Biochemist: The starting design is an 89-residue minibinder against HupM, a hydrogenase expression/formation protein from Azotobacter chroococcum mcd 1.

The target sequence is: MTGSSPNILILGIGNLLWADEGFGVRCVELLNERYRFPDGVRLMDGGTQGIYLVQHVQQADCLIVFDAVDYGLAPGTLKVVRDDEVPRFMGAKRMSLHQTGFQDVLALAAFTGAYPRELLLVGVQPAELEDFGGSLREPVRAQLEPALAIALAFLAERGVLATPREGDAEQLAPAQLALGRYEAERPAEELAYRHGDIRFIAQPGREDD

The binder sequence is: SSEALIIAWDSFHEVAKKSPEDANQVLENLDEIMSQKDDNSADAQEIRRLLEEWKRDRSRAKELVDKIFNITKREFLAKEAAKERARQQ

Here is the predicted structure of the unmutated complex.
């Protein structure tokens, strides 16, 4: 043991504007609001995923990810996954380069450089992903506190102790590049333009939606 | 234990080869990643050289994607094998 502190990245993934897809970001916002962390711990709003997260992942010794992912489970089911198993559970969504998932970020990090020695995924099965402007649904919202507790326990096992805050939290440092590309300023139907129609009009998800 | 990452990389490689447009987008992304690294290994230098060839002639994107992905996969597998040997006695 050298005594040097590990670089820890706590990353929330998702989009606050789309109901349960906001779960991951909400977790990180709550952690930042309620706790101070030792030097070496960074909390990041990763928003929707993108290549610009790769360098942040590569710099982390330990990565904690909060996300809402469709595992085919009952809504509100927490799924806690560690280390080599994490990529299996992040990869269910990729259908094209336009739908780059966080599994792709993990693969890019691993194959082009460094990869964290420890990973923790705290995922939740969403009830609703497509309600623009909607908030977290009750089964998912009920899992915010358990999810935070899991991450805090994981950190405590490694001697990383969060201290409760007594005042207002400082604003989260955003994922500077990812937020500028994928976040919040986008109306749902601009998202449809970006996603479905970049290559063809024949595949828009718009004919019956 | 690295199996999921290898499958993801192989899948990414196949998507990257799907069209010239996809190949070019992947190479732009890889160029951004490689420009931020402080890695002077022989493999990193070769990848950067191939990216410079691509910048000179973007019609070669699909060919150059294949070469770069093969280098990254070879390097990753070598690292995993070295880790496995170090763990065994």
């Amino acid at each position: 043991m050298t005594g040097s502190s590990p670089n820890i990245l706590i990353l929330g993934i998702g989009n606050l504007l789309w109901a349960d897809e906001g779960f991951g970001v909400r977790c990180v916002e709550l952690l930042n609001e309620r706790y101070r962390f030792p030097d070496g711990v960074r909390l990041m709003d990763g928003g929707t995923q993108g290549i610009y997260l790769v360098q942040h992942v590569q710099q982390a010794d330990c990565l904690i990810v909060f996300d809402a992912v469709d595992y085919g489970l009952a809504p509100g089911t927490l799924k806690v996954v560690r280390d080599d198993e994490v990529p299996r559970f992040m990869g269910a969504k990729r259908m094209s380069l336009h739908q780059t998932g966080f599994q792709d970020v993990l693969a890019l990090a691993a194959f082009t450089g460094a990869y964290p020695r420890e990973l923790l995924l705290v995922g939740v099965q969403p009830a609703e992903l497509e309600d623009f402007g909607g908030s977290l649904r009750e089964p998912v919202r009920a899992q915010l506190e358990p999810a935070l507790a899991i991450a805090l326990a994981f950190l405590a096992e490694r001697g990383v102790l969060a201290t409760p805050r007594e005042g207002d939290a400082e604003q989260l440092a955003p994922a500077q590049l990812a937020l500028g590309r994928y976040e919040a300023e986008r109306p749902a139907e601009e998202l449809a333009y970006r996603h479905g129609d970049i290559r063809f009009i024949a595949q828009p998800g718009r004919e019956d939606d | 234990s690295s199996e999921a990452l290898i499958i993801a990389w192989d899948s990414f490689h196949e998507v990257a080869k799907k069209s010239p447009e996809d190949a070019n987008q992947v190479l732009e992304n890889l160029d951004e990643i490689m420009s931020q690294k402080d890695d002077n290994s022989a493999d990193a230098q070769e990848i950067r050289r191939l990216l410079e060839e691509w910048k000179r002639d973007r019609s070669r994107a699909k060919e150059l994607v294949d070469k770069i992905f093969n280098i990254t996969k070879r390097e990753f597998l070598a690292k995993e094998a070295a880790k496995e040997r170090a763990r065994q006695q």

How does it sit?

Structural biologist: Every structure and binding outcome here is computed, not measured. The binder's first helix lays Leu5, Trp9 and Phe12 against a largely hydrophobic target surface that includes Pro87, Ala107, Leu108 and Phe111. Its second helix runs along the target's Ile51, Tyr52, Val54 and Gln55, and its fourth brings Thr72 and Phe76 to the target's Phe111.

Biochemist: Is binding stronger or weaker with F12L/T72L?

Structural biologist: Much stronger, by prediction, so this design becomes the current lead. In the first helix, Phe12 lies against the target's Leu97 and Leu108, whereas Leu12 meets Asp104 and Leu108. In the fourth, Leu72 rests on the target's Thr112 instead of Phe111. A smaller group at 12 and a greasier one at 72 may seat the helices better, but neither mutation can be credited alone.

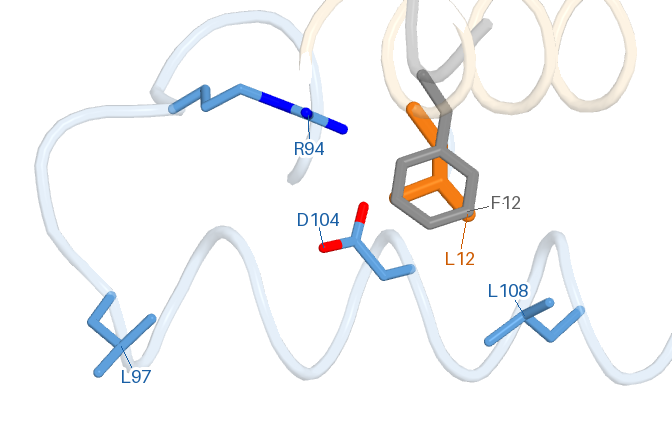
F12L with the target's Arg94, Leu97, Asp104 and Leu108, showing the old side chain in gray, the new one in orange and target residues in blue. Throughout, dashed lines are the polar contacts of just the one model drawn; the text goes by what most predictions agree on, which may be fewer bonds.

Biochemist: Would adding N29V make it lose grip?

Structural biologist: No, its predicted grip tightens, and the mutation is kept. Asn29, in the second helix, touches the target's Ile51, while Val29 also reaches Tyr52 and Val54. Valine plausibly suits that nonpolar patch better than a polar amide does. The binder also shifts on the target, so the benefit may not be entirely local.

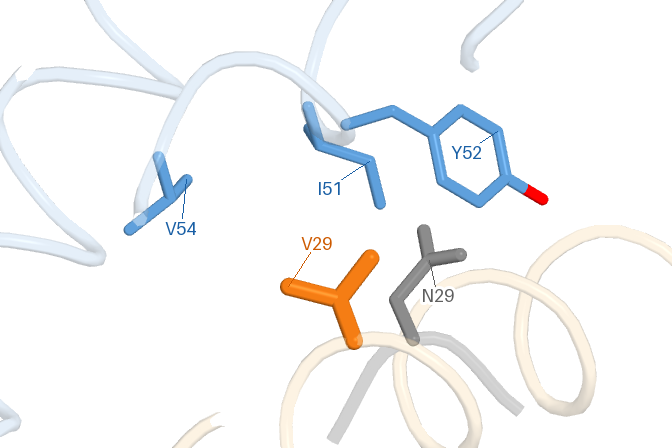
N29V with the target's Ile51, Tyr52 and Val54.

Biochemist: Would you expect L5Q/K37Q to destabilise the complex?

Structural biologist: Yes, the modelled complex is less stable, so the current lead stands. Leu5 nestles among the target's Pro87, Leu106, Ala110 and Tyr115, but Gln5 retains only Pro87. In the loop after the second helix, Gln37 preserves Lys37's hydrogen bond to the target's Thr112 backbone. That points to the polar group at 5 as the likelier cause, without isolating it.

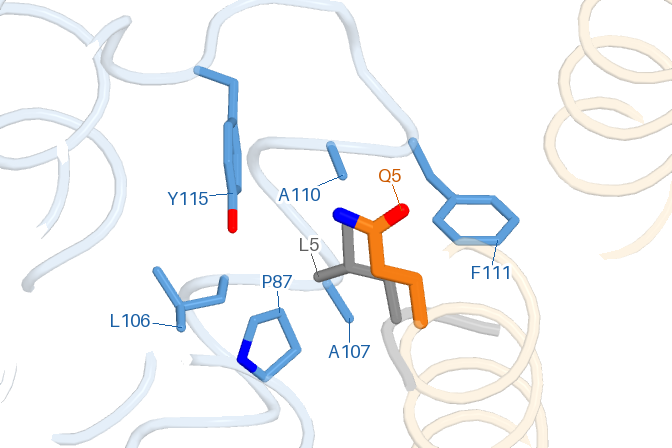
L5Q with the target's Pro87, Leu106, Ala107, Ala110, Phe111 and Tyr115.

Biochemist: What happens to binding with W9Y/V15R?

Structural biologist: It is predicted to rise slightly, and both mutations join the current lead. Trp9 spans the target's Ala107, Leu108 and Phe111, while the smaller Tyr9 keeps just Phe111, which the binder's Ile6 now touches too. Further along the first helix, Val15's contacts with the target's Ser96 and Leu97 give way to a salt bridge from Arg15 to Asp104. The charge pair may offset the lost packing.

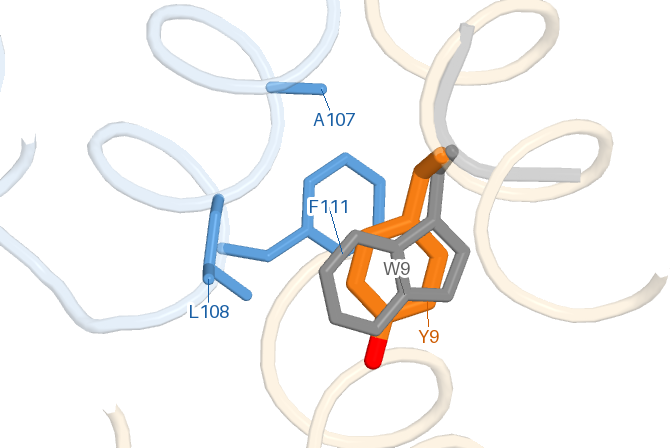
W9Y with the target's Ala107, Leu108 and Phe111.

Biochemist: Which word fits binding after R15Y, stronger or weaker?

Structural biologist: Weaker, in the prediction, so Arg15 stays. The salt bridge to the target's Asp104 disappears, and Tyr15 only grazes the target's Gln99. Since this mutation comes alone, it supports the idea that positive charge is useful here.

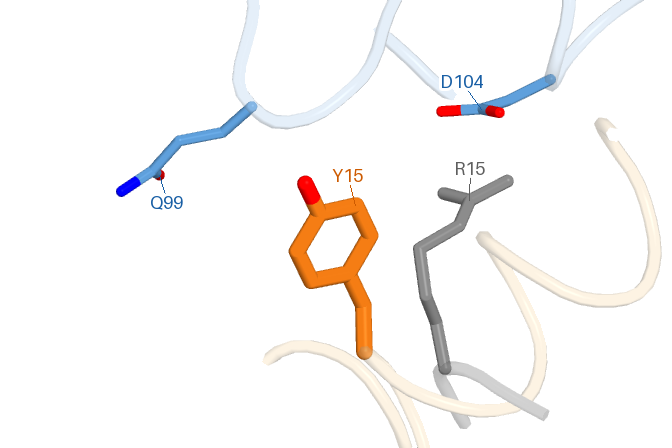
R15Y with the target's Gln99 and Asp104.

Biochemist: If the E28Y design were made, would its hold loosen?

Structural biologist: No, its expected hold is about the same, and the current lead is unchanged. Glu28, in the second helix, hydrogen-bonds to the target's Tyr52. Tyr28 instead leans on the target's Tyr52 and His195 and hydrogen-bonds to the His195 backbone. It looks like an even exchange of interactions.

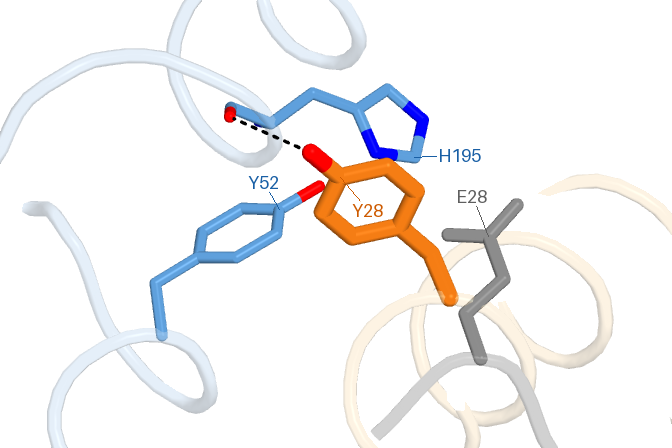
E28Y with the target's Tyr52 and His195.

Biochemist: Should Y9F/Q25E make the complex less stable?

Structural biologist: No, computed stability hardly moves, so neither mutation is kept. Phe9 meets the target's Phe111 as Tyr9 does. In the second helix, Glu25 keeps Gln25's contact with the target's Tyr52 and adds a salt bridge to Arg194. However, the binder's Glu21 now sits near the target's Asp197, and repulsion between them might cancel any gain.

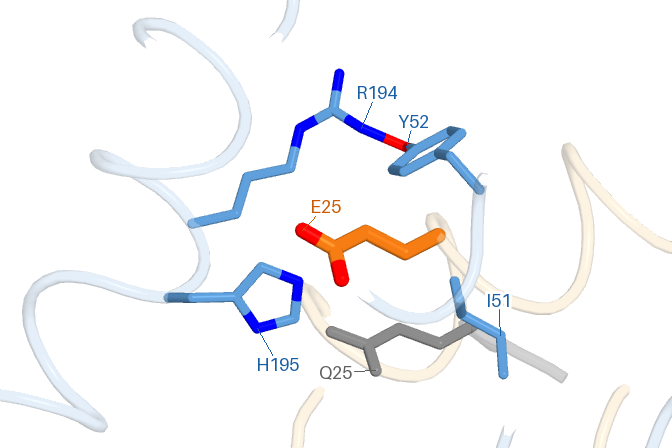
Q25E with the target's Ile51, Tyr52, Arg194 and His195.

Biochemist: What does S1Y do to binding?

Structural biologist: Predicted binding falls, and the design is set aside. Ser1, at the binder's amino terminus, has a backbone hydrogen bond with the target's Asp84, which Tyr1 scarcely reaches. The bond between the binder's Glu28 and the target's Tyr52 also goes. A bulky ring may be hard to accommodate where the serine sits.

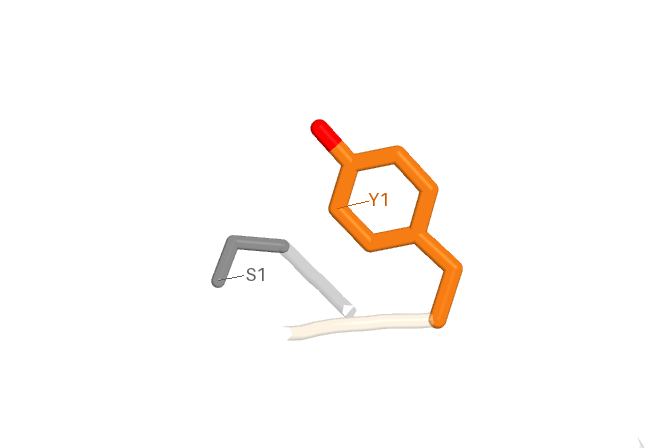
S1Y, with the old binder laid onto the new pose and no target residue near enough to draw.

Biochemist: Stronger or weaker with I6L/Q25E?

Structural biologist: Neither; the prediction is about equal, and the current lead stays. Leu6 takes over Ile6's contact with the target's Phe111, as a similar hydrophobic residue might. Glu25 only brushes the target's Ile51 and Tyr52, where Gln25 rests against Tyr52. It forms no salt bridge here, so its pairing with the target's Arg194 seems unreliable.

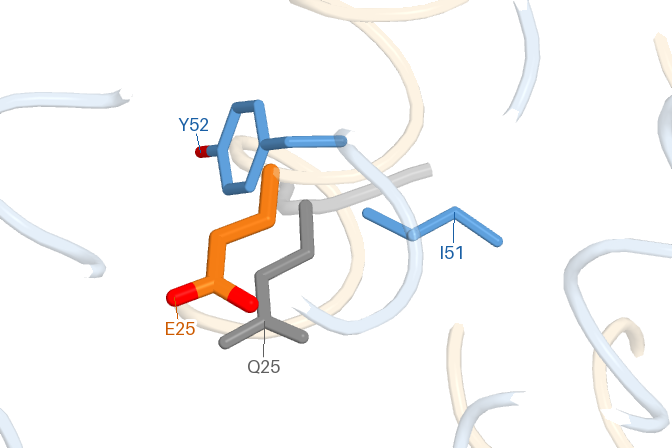
Q25E with the target's Ile51 and Tyr52.

Biochemist: Would Y9F alone cost the binder any grip?

Structural biologist: No, the modelled grip is much the same, and Tyr9 is retained. Either ring sits against the target's Phe111, which suggests that the tyrosine hydroxyl contributes little.

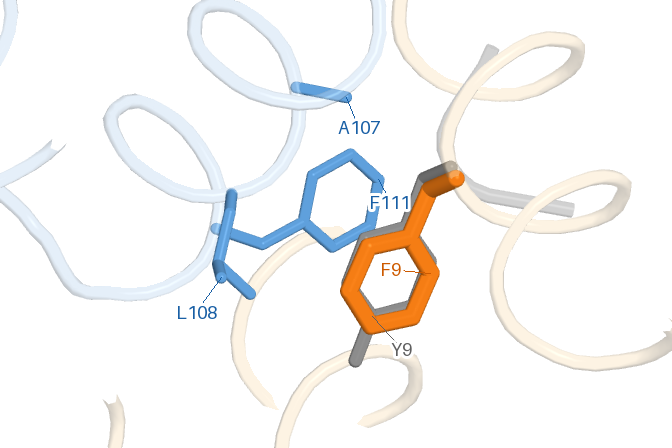
Y9F with the target's Ala107, Leu108 and Phe111.

Biochemist: Do you expect I33H/F69L to destabilise the complex?

Structural biologist: No, predicted stability stays about level, and the pair is not carried forward. Ile33, in the second helix, contacts the target's Val54, Gln55 and Thr112. His33 keeps Thr112 and hydrogen-bonds to the target's Gln58, perhaps making up for lost packing and for the binder's Lys37 losing its bond to Thr112. In the fourth helix, position 69 hardly reaches the target's Leu108 with either side chain.

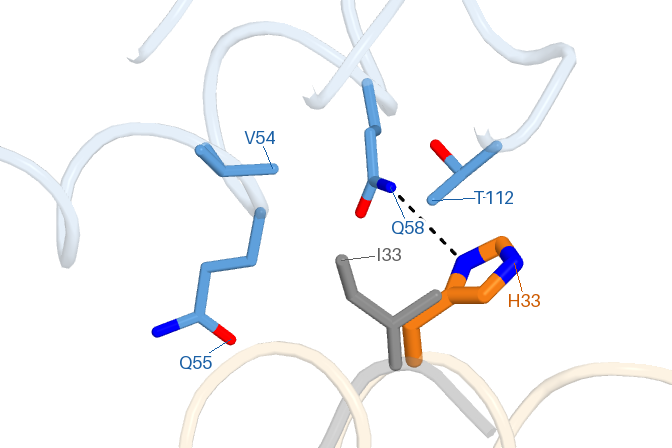
I33H with the target's Val54, Gln55, Gln58 and Thr112.

Biochemist: Where does binding go with Y9V/K37N?

Structural biologist: Down, according to the prediction, so the current lead holds. Val9 still touches the target's Phe111 and adds Ala107, but the binder's Ile6 comes away from Phe111. Asn37 lacks Lys37's hydrogen bond to the target's Thr112 backbone, possibly because it is too short, as the longer glutamine can make it. The missing ring, the missing bond or both could be responsible.

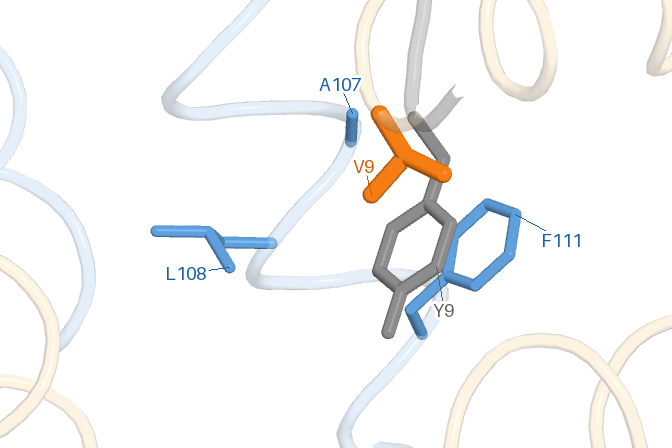
Y9V with the target's Ala107, Leu108 and Phe111.

Biochemist: Does S1G/E32I bind more strongly or more weakly?

Structural biologist: Neither; computed binding is about equal, and the design is not adopted. Gly1 gives up Ser1's hydrogen bond and merely skims the target's Asp84 and Pro87. In the second helix, Glu32 lies against the target's Gln55, while Ile32 makes only glancing contact. Neither original interaction appears essential.

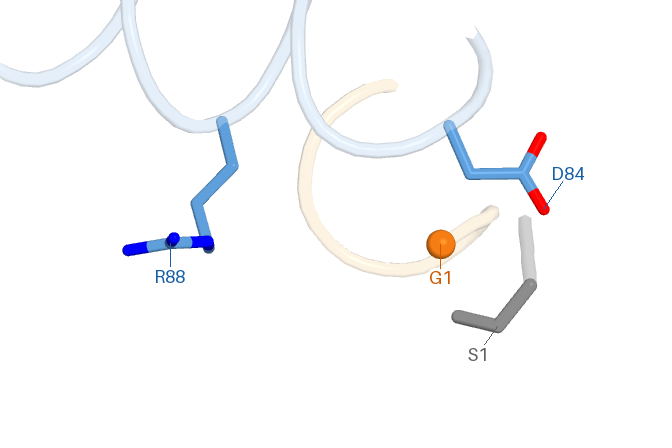
S1G with the target's Asp84 and Arg88.

Biochemist: Would an E28I/F76V design lose its grip?

Structural biologist: Yes, its predicted grip loosens greatly, and both mutations are dropped. In the current lead, Glu28 hydrogen-bonds to the target's Tyr52, and Phe76 covers the target's Ala110 and Phe111. The mutant cannot be placed reliably on the target, so its contacts are unknown. Isoleucine's side chain cannot hydrogen-bond, unlike glutamate or the tolerated tyrosine, and valine has much less reach than phenylalanine. Either could matter.

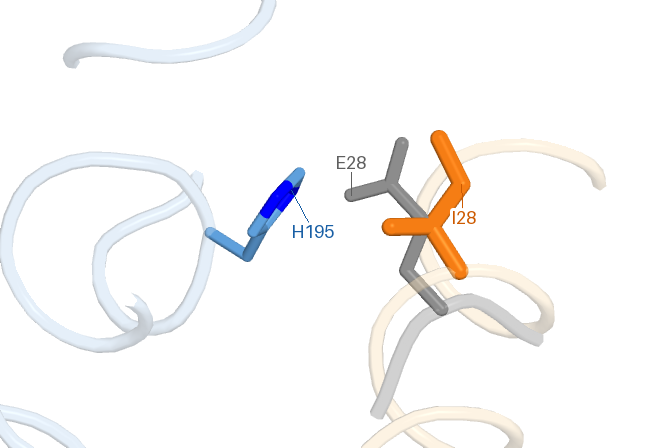
E28I with the target's His195, the old binder laid onto the new pose.

Biochemist: Is S1Y/K73Y likely to destabilise the complex?

Structural biologist: Yes, it is predicted to be less stable, so the current lead remains. Tyr1 trades Ser1's bond with the target's Asp84 for contact with Ala110 and Tyr115. In the fourth helix, Tyr73 touches the target's Phe111 as Lys73 does. Meanwhile the binder's Ile6 and Phe76 part from the target's Phe111 and Ala110, respectively. The new rings may crowd their neighbours, but S1Y also fares worse alone, so K73Y's effect is unclear.

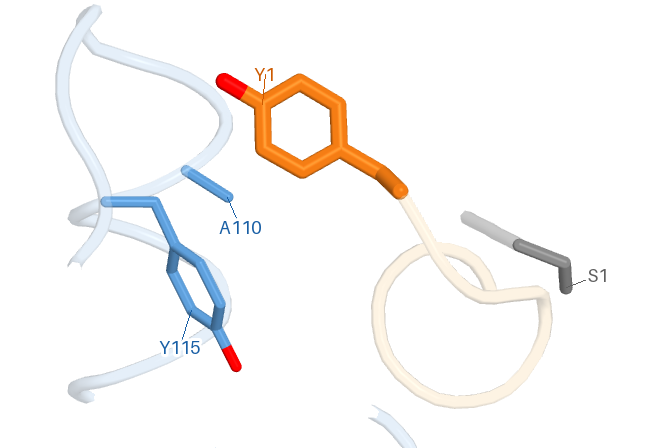
S1Y with the target's Ala110 and Tyr115, the old binder laid onto the new pose.

Biochemist: Which design is best overall?

Structural biologist: The one carrying W9Y/F12L/V15R/N29V/T72L. It is predicted to bind far better than the start, and its interface is modelled with confidence.

Its sequence is: SSEALIIAYDSLHERAKKSPEDANQVLEVLDEIMSQKDDNSADAQEIRRLLEEWKRDRSRAKELVDKIFNILKREFLAKEAAKERARQQ

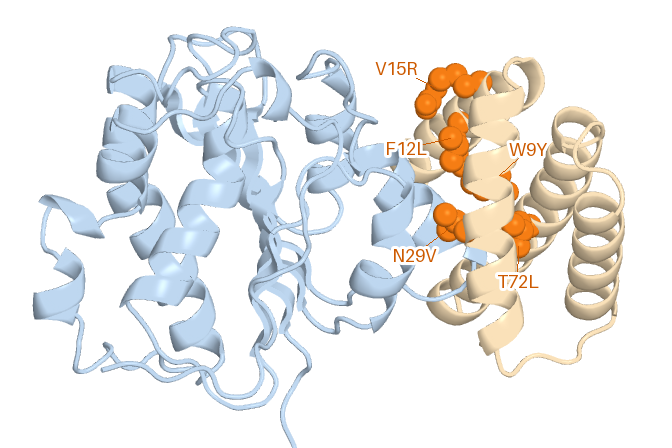
The whole final complex, with the target in pale blue, the binder in pale orange and side chains that differ from the start as orange spheres.

Biochemist: So what does this target want from a binder?

Structural biologist: The predictions favor hydrophobic coverage of the target helix that carries Ala107, Phe111 and Thr112. The binder supplies it with Leu5, an aliphatic residue at 6, an aromatic ring at 9, Leu72 and Phe76. Leucines at 12 and 72 give the largest predicted gain, as a pair. The clearest single gain comes from valine at 29, facing the target's Ile51, Tyr52 and Val54.

Around that core, they favor arginine at 15 to pair with the target's Asp104, a side chain at 37 long enough to hydrogen-bond to the target's Thr112 backbone, a hydrogen-bonding residue at 28 and a small one at 1. Binder positions 25, 32, 33 and 69 appear to tolerate the substitutions tried, and an extra polar contact does not guarantee better predicted binding.

They argue against tyrosine at 1 or 15. They also disfavor designs with glutamine at 5, valine at 9 or 76, asparagine at 37 or isoleucine at 28, although each of those warnings rests on paired mutations.